# Designing a minibinder against a glyoxalase-like protein

The target is a glyoxalase-like domain protein from Treponema.

Target sequence: MEIKRLDHITIIVKNLERTMSFYADVMGFTREQTVDCGDHILRYFRVPGGQRIELNQYLYEVADHKGKLNDKGAYRHCAFEVTDISGWEKRITQAGYPFHIPVHDDEKNGVYSGLFLDPNGVEIELIEYKTDIA

Starting binder sequence: MDNFDYTLELAEENKDVFKDRAEYFMDNYGIEDAEELAQYYYDFVLEYTGDEELAERYAAFGLELYNILFN

Predicted complex (target, then binder):
Amino acid sequence: MEIKRLDHITIIVKNLERTMSFYADVMGFTREQTVDCGDHILRYFRVPGGQRIELNQYLYEVADHKGKLNDKGAYRHCAFEVTDISGWEKRITQAGYPFHIPVHDDEKNGVYSGLFLDPNGVEIELIEYKTDIA
Amino acid sequence: MDNFDYTLELAEENKDVFKDRAEYFMDNYGIEDAEELAQYYYDFVLEYTGDEELAERYAAFGLELYNILFN
Repeated sequence: MEIKRLDHITIIVKNLERTMSFYADVMGFTREQTVDCGDHILRYFRVPGGQRIELNQYLYEVADHKGKLNDKGAYRHCAFEVTDISGWEKRITQAGYPFHIPVHDDEKNGVYSGLFLDPNGVEIELIEYKTDIA
Repeated sequence: MDNFDYTLELAEENKDVFKDRAEYFMDNYGIEDAEELAQYYYDFVLEYTGDEELAERYAAFGLELYNILFN
């Protein structure tokens, strides 16, 4: 018996249309299936590498998330490994998504890194591993 | 609400986390005050987009973020 992969993460959406546009048009992920669960609808985007983002739209009123980011047990952010992280920063910036941590050299971790929020207030990190070129 | 507003709201509710991150980033770039942070955002957005109006919005975001975290 084996764990095969991380299959997906789930985001409960604040604004479906903005979220769909962001993950399809800004991030360039491939839209996949929609599943009607009666009181909520699941929509999937395929991430390169085979993982998925599951968007959960509740069809009844649900409160906005207000938990503190540094509470023990919190999920903080997901990170996408990219190539050309400056190009991604430009694209995301042009789309009106500010990086509250602009792309910078994170020397201790050997990456270039930056953080911004998706349309639901979920933190997204971009990382690009340095090549060993001096 | 747009993503500038979401980000500032999140920073207001999580000042300790955002302050630690901002200090790390600002030290890395030698940014020492609100005006320098605003100028940093203005300059790279103008370079990336050529859009002065967007760069001005980002400069305002930088000032607002600094004031939330350090004032």

All structures and changes in binding described here come from computer prediction, and none was measured in the lab.

## The loop after helix 1 and the surrounding helices

In the binder, loop residue N14 rests on target K68 and L69 and hydrogen-bonds to the L69 backbone, while F25 in helix 2 lies against target P102 and H104. Would N14I+F25A outcompete the starting design? No, it is predicted to lose. No reliable pose emerges. Isoleucine has no side-chain amide for the hydrogen bond and alanine has no ring, so either swap could be responsible.

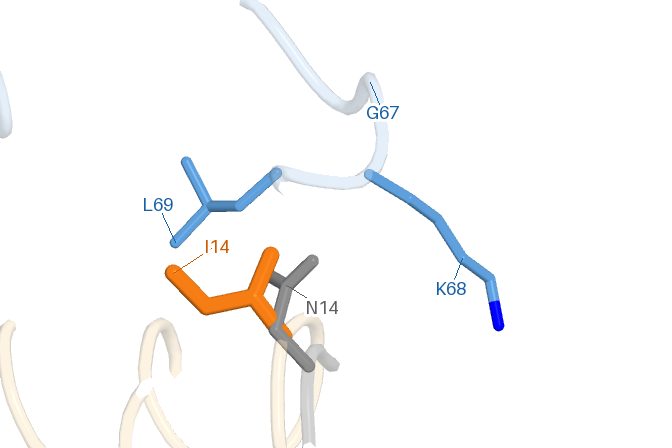
N14I beside target G67, K68 and L69, with the variant laid onto the earlier pose, the old side chain gray, the new one orange and target residues blue. Dashes in these pictures mark polar contacts in a single prediction; a bond that most other predictions lack is treated as absent in the text.

T7, in the binder's helix 1, touches target H100. Does T7V hold onto the target as well as before? Yes, about as well in the prediction, so the starting design remains the current lead. Valine meets target L117 instead. Elsewhere, binder L54 reaches target Q94, and binder Y41 loses a hydrogen bond to the target's F99 backbone. Matching threonine's size may make valine tolerable.

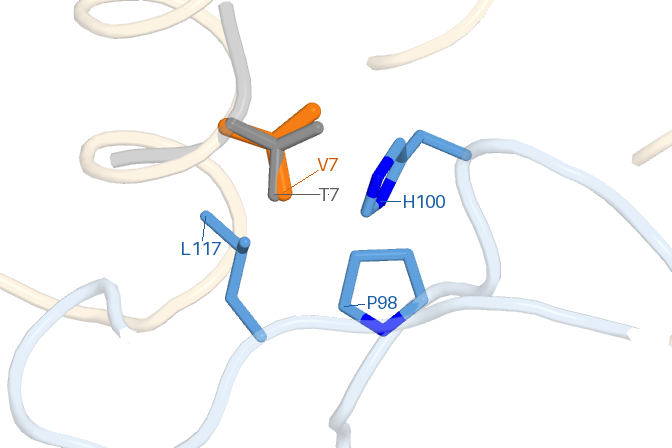
T7V with target P98, H100 and L117.

The binder's Y24 in helix 2 touches target H104 and hydrogen-bonds to D106, and its Y40 in helix 3 covers target P102. Is binding diminished in Y24N+Y40M? No, predicted binding is about the same, and neither swap is kept. N24 finds no lasting partner, M40 still covers P102, and binder Y48 gains a backbone hydrogen bond to target Q94. Neither ring seems essential here.

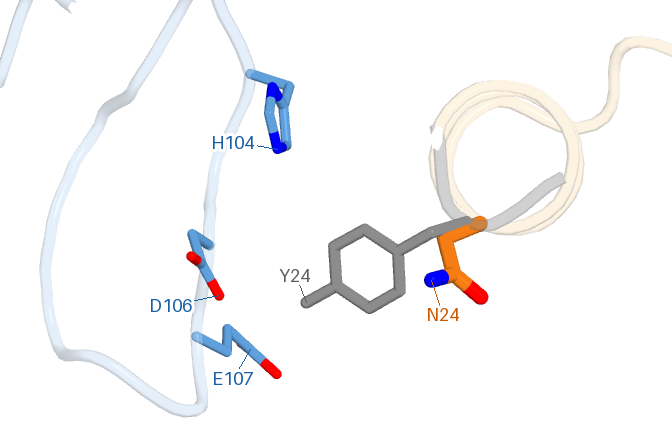
Y24N with target H104, D106 and E107.

Binder N14 holds the target's K68–L69 loop, and binder F61 in helix 4 sits on target P98. Does N14G+F61K bind more or less avidly than the current lead? Less avidly, by prediction. The variant settles into no dependable pose. Glycine removes the amide and loosens the loop, while lysine puts a charge on a nonpolar contact, and the two effects cannot be separated.

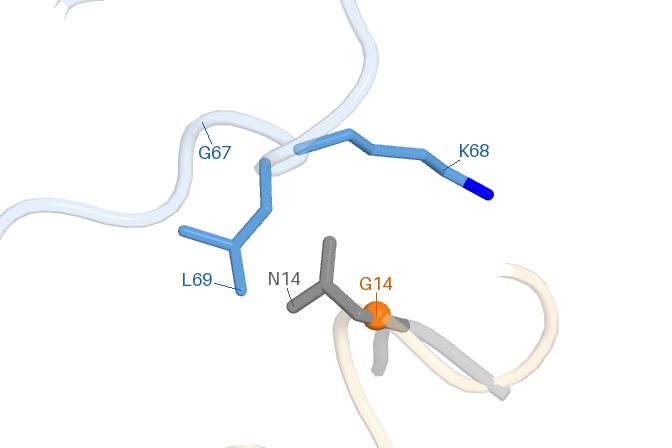
N14G, laid onto the earlier pose, with target G67, K68 and L69.

Would F61W alone, enlarging the binder's ring on target P98, compromise the hold? That is unlikely, as the predicted hold stays about level and the current lead stands. Tryptophan still rests on P98, although binder F18 leaves target L69 and binder Y41 loses its bond to target F99. A broad, mostly nonpolar ring apparently serves as well as phenylalanine.

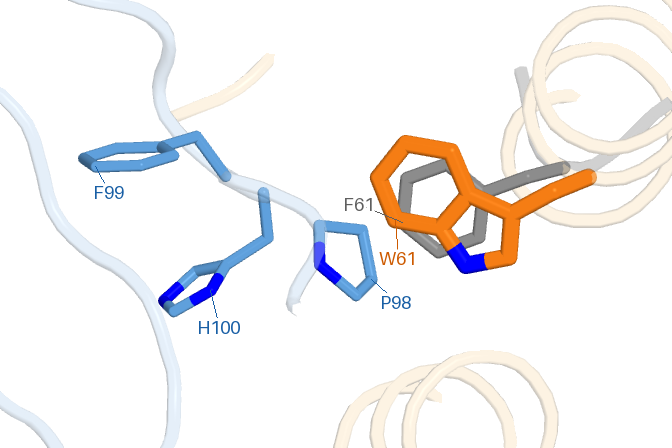
F61W with target P98, F99 and H100.

## Along helix 1

Binder E13 only grazes target K66 and K68. Does E13Y improve binding? No, it is predicted to be roughly neutral and is not kept. Tyrosine lies along target K66, G67 and K68, while binder L10 loses touch with target L69. The new packing may simply offset that loss and the removal of a negative charge near two lysines.

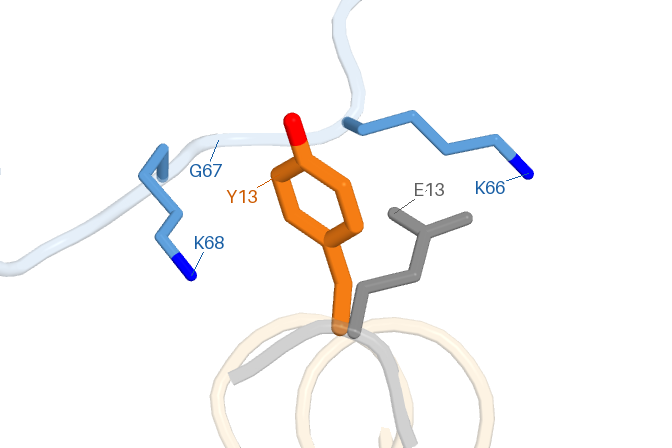
E13Y with target K66, G67 and K68.

Binder Y6 brushes target K14, R18, L117 and P119. Would Y6L outcompete the current lead? Yes, by a large predicted margin, and it becomes the current lead. Leucine settles against target P119 and G121. Proline and glycine present a shallow surface close to the backbone, which a compact nonpolar side chain probably fits better than a long ring with a hydroxyl tip.

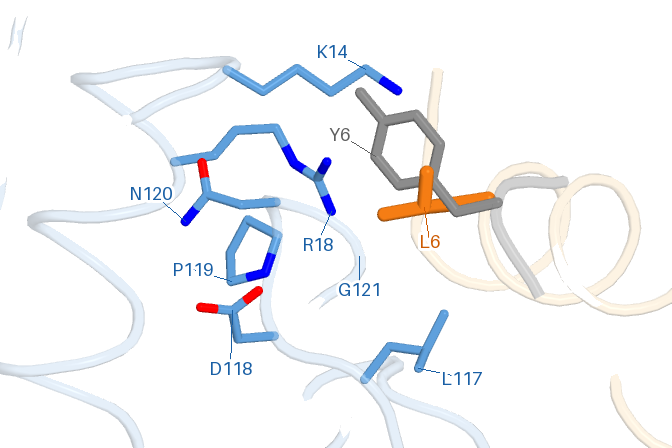
Y6L with target K14, R18 and the stretch from L117 to G121.

Binder N3 hydrogen-bonds to target R18 and the backbone of L117 and D118, and also touches Y97. Does N3L hold on as well as before? No, it is expected to hold less well. Of those contacts, leucine keeps only Y97. Binder T7 gains target L117 and binder Y41 bonds to the target's H100 backbone, but these gains seem unable to replace the amide's hydrogen bonds.

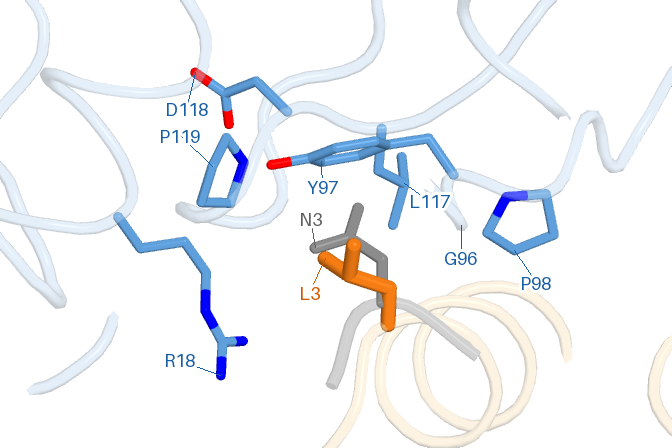
N3L with target R18, G96 to P98 and L117 to P119.

## Helix 3 and its neighbors

Binder Y41 hydrogen-bonds to the target's F99 backbone and leans on P102. Is binding diminished in Y41F? Yes, predicted binding falls. Without the hydroxyl, the ring barely reaches F99 and no longer rests on P102, and binder L6 slips off target G121. The hydroxyl may help position the ring, although the F99 bond alone disappeared in earlier variants without evident cost.

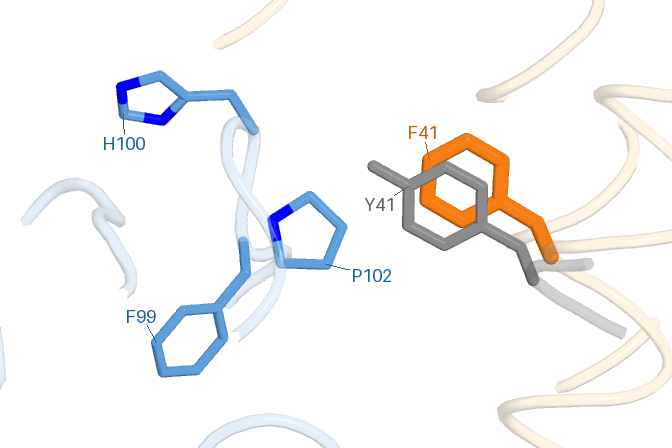
Y41F with target F99, H100 and P102.

Binder L10 in helix 1 touches target L117. Binder Y48 in helix 3 lies on target E89 and K90, with a backbone hydrogen bond to K90. Does L10M+Y48L bind more or less avidly? It is predicted to bind more avidly, and both swaps join the current lead. M10 spans target L69 and L117, and L48 stays on E89 and K90. Binder F25 also gains target I101, and binder Y41 bonds to the target's H100 backbone. Methionine's reach and leucine's fit against the carbon stems of charged side chains could each contribute.

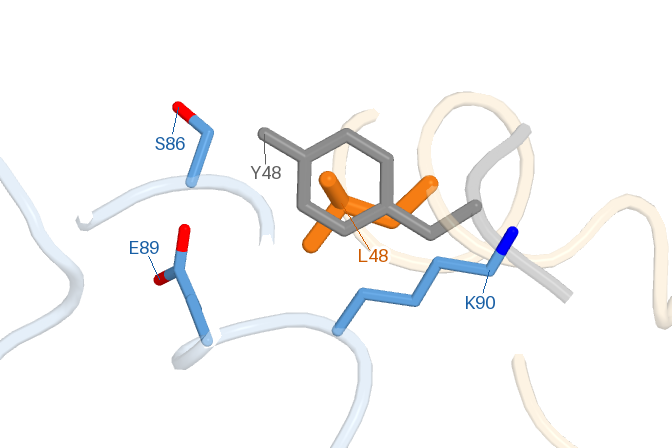
Y48L with target S86, E89 and K90.

Would L48G, removing the binder side chain that now covers target E89 and K90, compromise the hold? Yes, the predicted hold weakens. Glycine hardly touches K90, and contacts shift in helix 2, where binder R21, Y24 and F25 lose links to target L115, D106 and H104, respectively. Position 48 probably needs bulk, and glycine may also destabilize the helix.

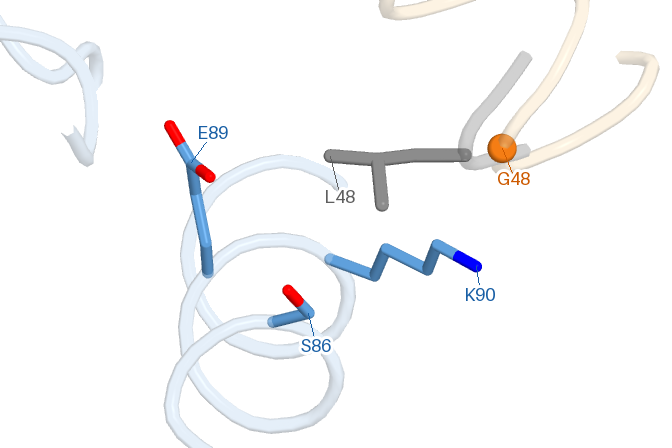
L48G with target S86, E89 and K90.

## The contacts around target P98 and K68

In the current lead, binder F61 touches both P98 and H100 of the target. Does F61T improve binding? No, it makes predicted binding worse. Threonine keeps no steady contact, binder T7 leaves target H100, and binder R21 and Y24 lose target L115 and the D106 hydrogen bond. Since tryptophan was tolerated, threonine is probably too small to cover this surface.

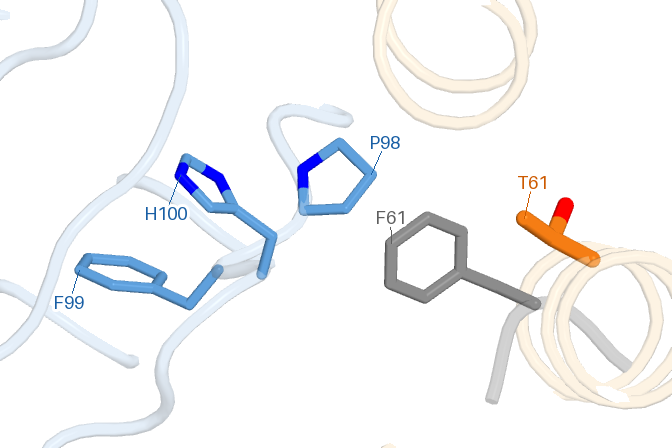
F61T with target P98, F99 and H100.

Binder N14 touches target L69 and bonds to its backbone, while binder F61 covers target P98 and H100. Would N14D+F61Y outcompete the current lead? No, it is predicted to lose badly. D14 keeps the backbone bond but packs against K68 instead, and Y61 retains only P98. Binder T7, R21 and Y24 lose the same contacts as with F61T. The new charge or the new hydroxyl might be poorly accommodated, but neither is tested alone.

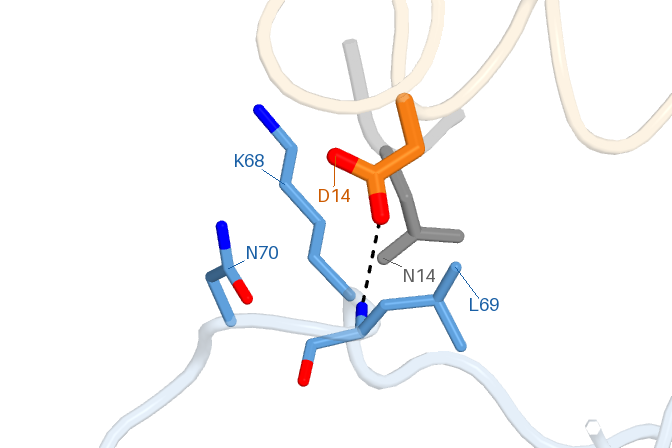
N14D with target K68, L69 and N70.

Binder F4 in helix 1 lies on target G96 and P98, and binder L48 on target E89 and K90. Does F4R+L48I hold on as well as before? No, its computed hold is weaker. R4 scarcely meets P98, I48 shifts to K90 and T93, and binder M1 loses its backbone bond to target R18. Losing a flat ring could be costly, as could isoleucine's branching near the helix backbone.

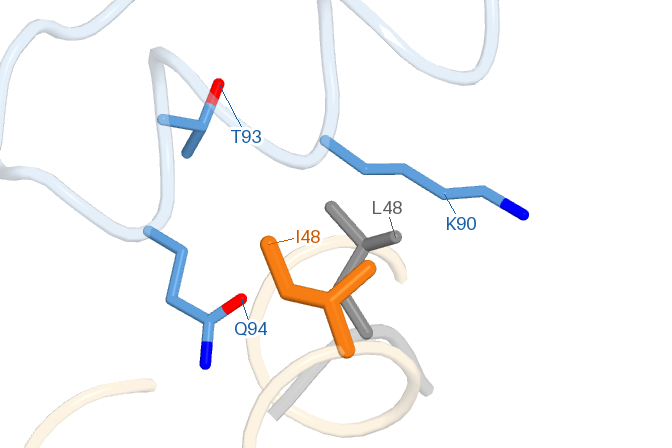
L48I with target K90, T93 and Q94, with the old binder laid onto the new pose.

Binder E13 now makes a backbone hydrogen bond to target K68. Is binding diminished in E13D? Yes, according to the prediction. That bond survives and binder M10 gains target G121, but binder Y41 loses its bond to target H100 and binder F44 leaves target P102. The local contacts do not explain the drop. Aspartate forms helices less readily than glutamate or the tolerated tyrosine, which may matter.

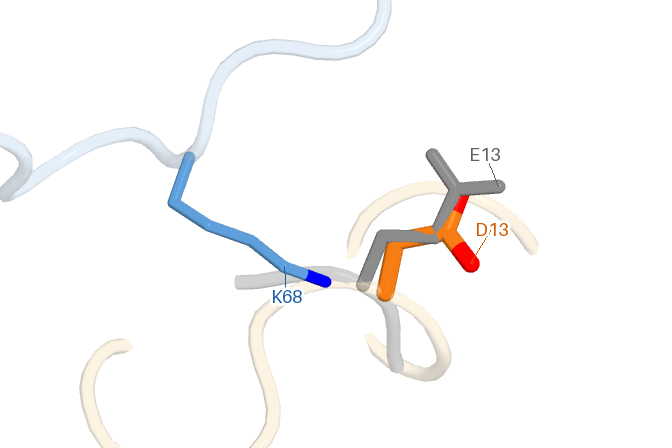
E13D with target K68.

## Nonpolar contacts across the helices

Binder V17 in helix 2 touches target L69 and N70, and binder L54 in helix 4 touches target T93. Does V17I+L54N bind more or less avidly? Far less avidly, the prediction says. I17 keeps both partners, N54 only skims T93 and Q94, and binder F44 loses target P102. A polar residue at 54 may weaken the packing, though crowding by isoleucine cannot be excluded.

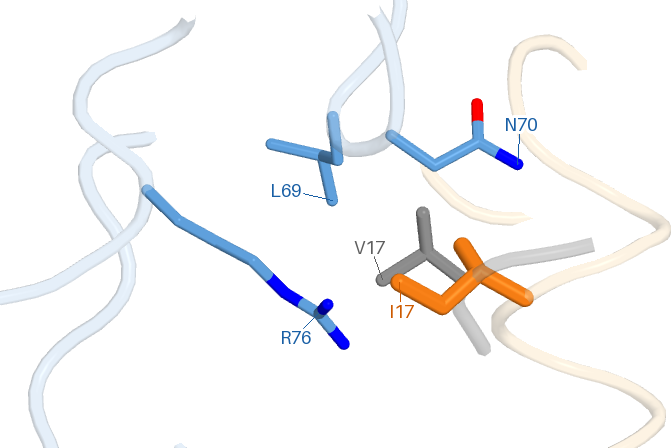
V17I with target L69, N70 and R76.

Binder T7 sits against target H100 and L117. Would T7I compromise the hold? Yes, the predicted loss is large. Isoleucine keeps both partners and adds P98, yet binder F4 leaves target G96, and binder R21 and Y24 lose target L115 and the D106 bond. Valine was tolerated in the starting design, so the extra carbon may overfill this site and nudge the binder out of place.

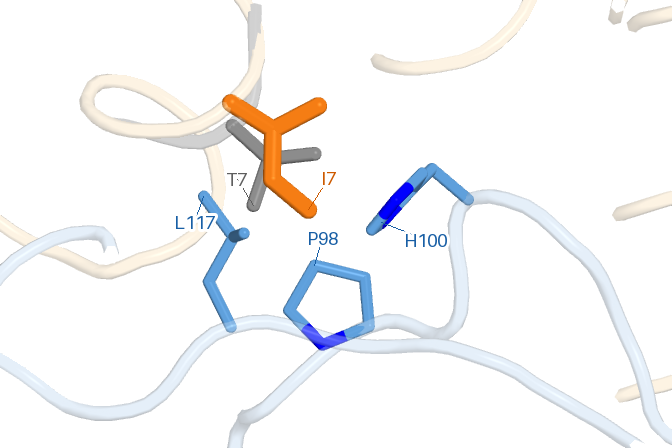
T7I with target P98, H100 and L117.

Binder F44 in helix 3 touches target E89 and P102. Does F44N improve binding? Yes, predicted binding improves, and the swap joins the current lead. Asparagine gives up the packing and hydrogen-bonds to E89. Its amide probably suits the target's carboxylate better than a nonpolar ring does.

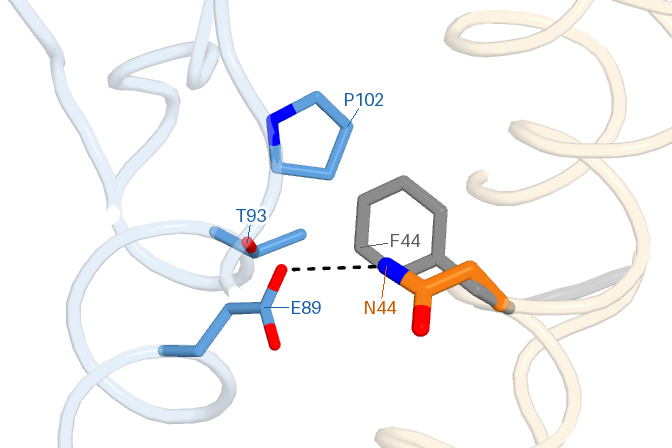
F44N with target E89, T93 and P102.

## What this target wants from a binder

The best design carries Y6L+L10M+F44N+Y48L. It is predicted to bind far better than the starting design, with a confidently modelled interface.

Final binder sequence: MDNFDLTLEMAEENKDVFKDRAEYFMDNYGIEDAEELAQYYYDNVLELTGDEELAERYAAFGLELYNILFN

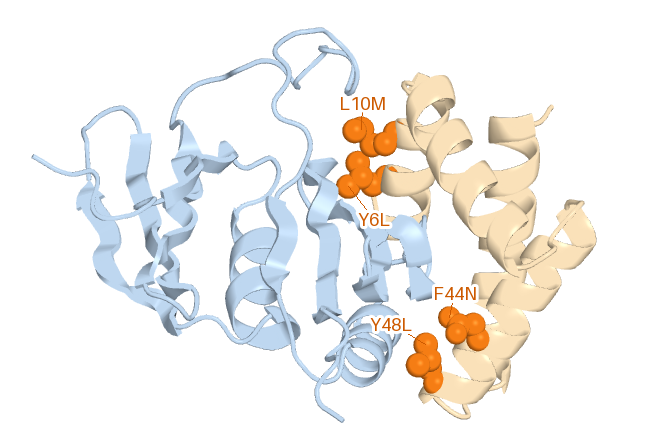
The final complex, with the target pale blue, the binder pale orange and the side chains that differ from the start as orange spheres.

The predictions favor nonpolar side chains sized to their sites. Binder position 6 gains most, with leucine against target P119 and G121. Position 7 should stay as small as threonine or valine beside target H100 and L117, whereas position 61 suits phenylalanine or tryptophan over target P98. Methionine at 10, on target L117, and leucine at 48, on target E89 and K90, are favored as a pair.

They also favor specific polar partners: binder N3 for target R18 and the L117–D118 backbone, binder Y41 for the target's F99–H100 backbone, and binder N44 for target E89. Keeping the binder's F4, N14, V17, F25 and L54 is prudent, although each was changed only alongside another swap.

The swaps to avoid, by these predictions, are those that remove the hydrogen-bonding groups at binder positions 3 and 41, leave too little side chain at 48 or 61, or put isoleucine at 7 or aspartate at 13. Touching more of the target is no guarantee of stronger predicted binding, since a fuller side chain can displace contacts elsewhere.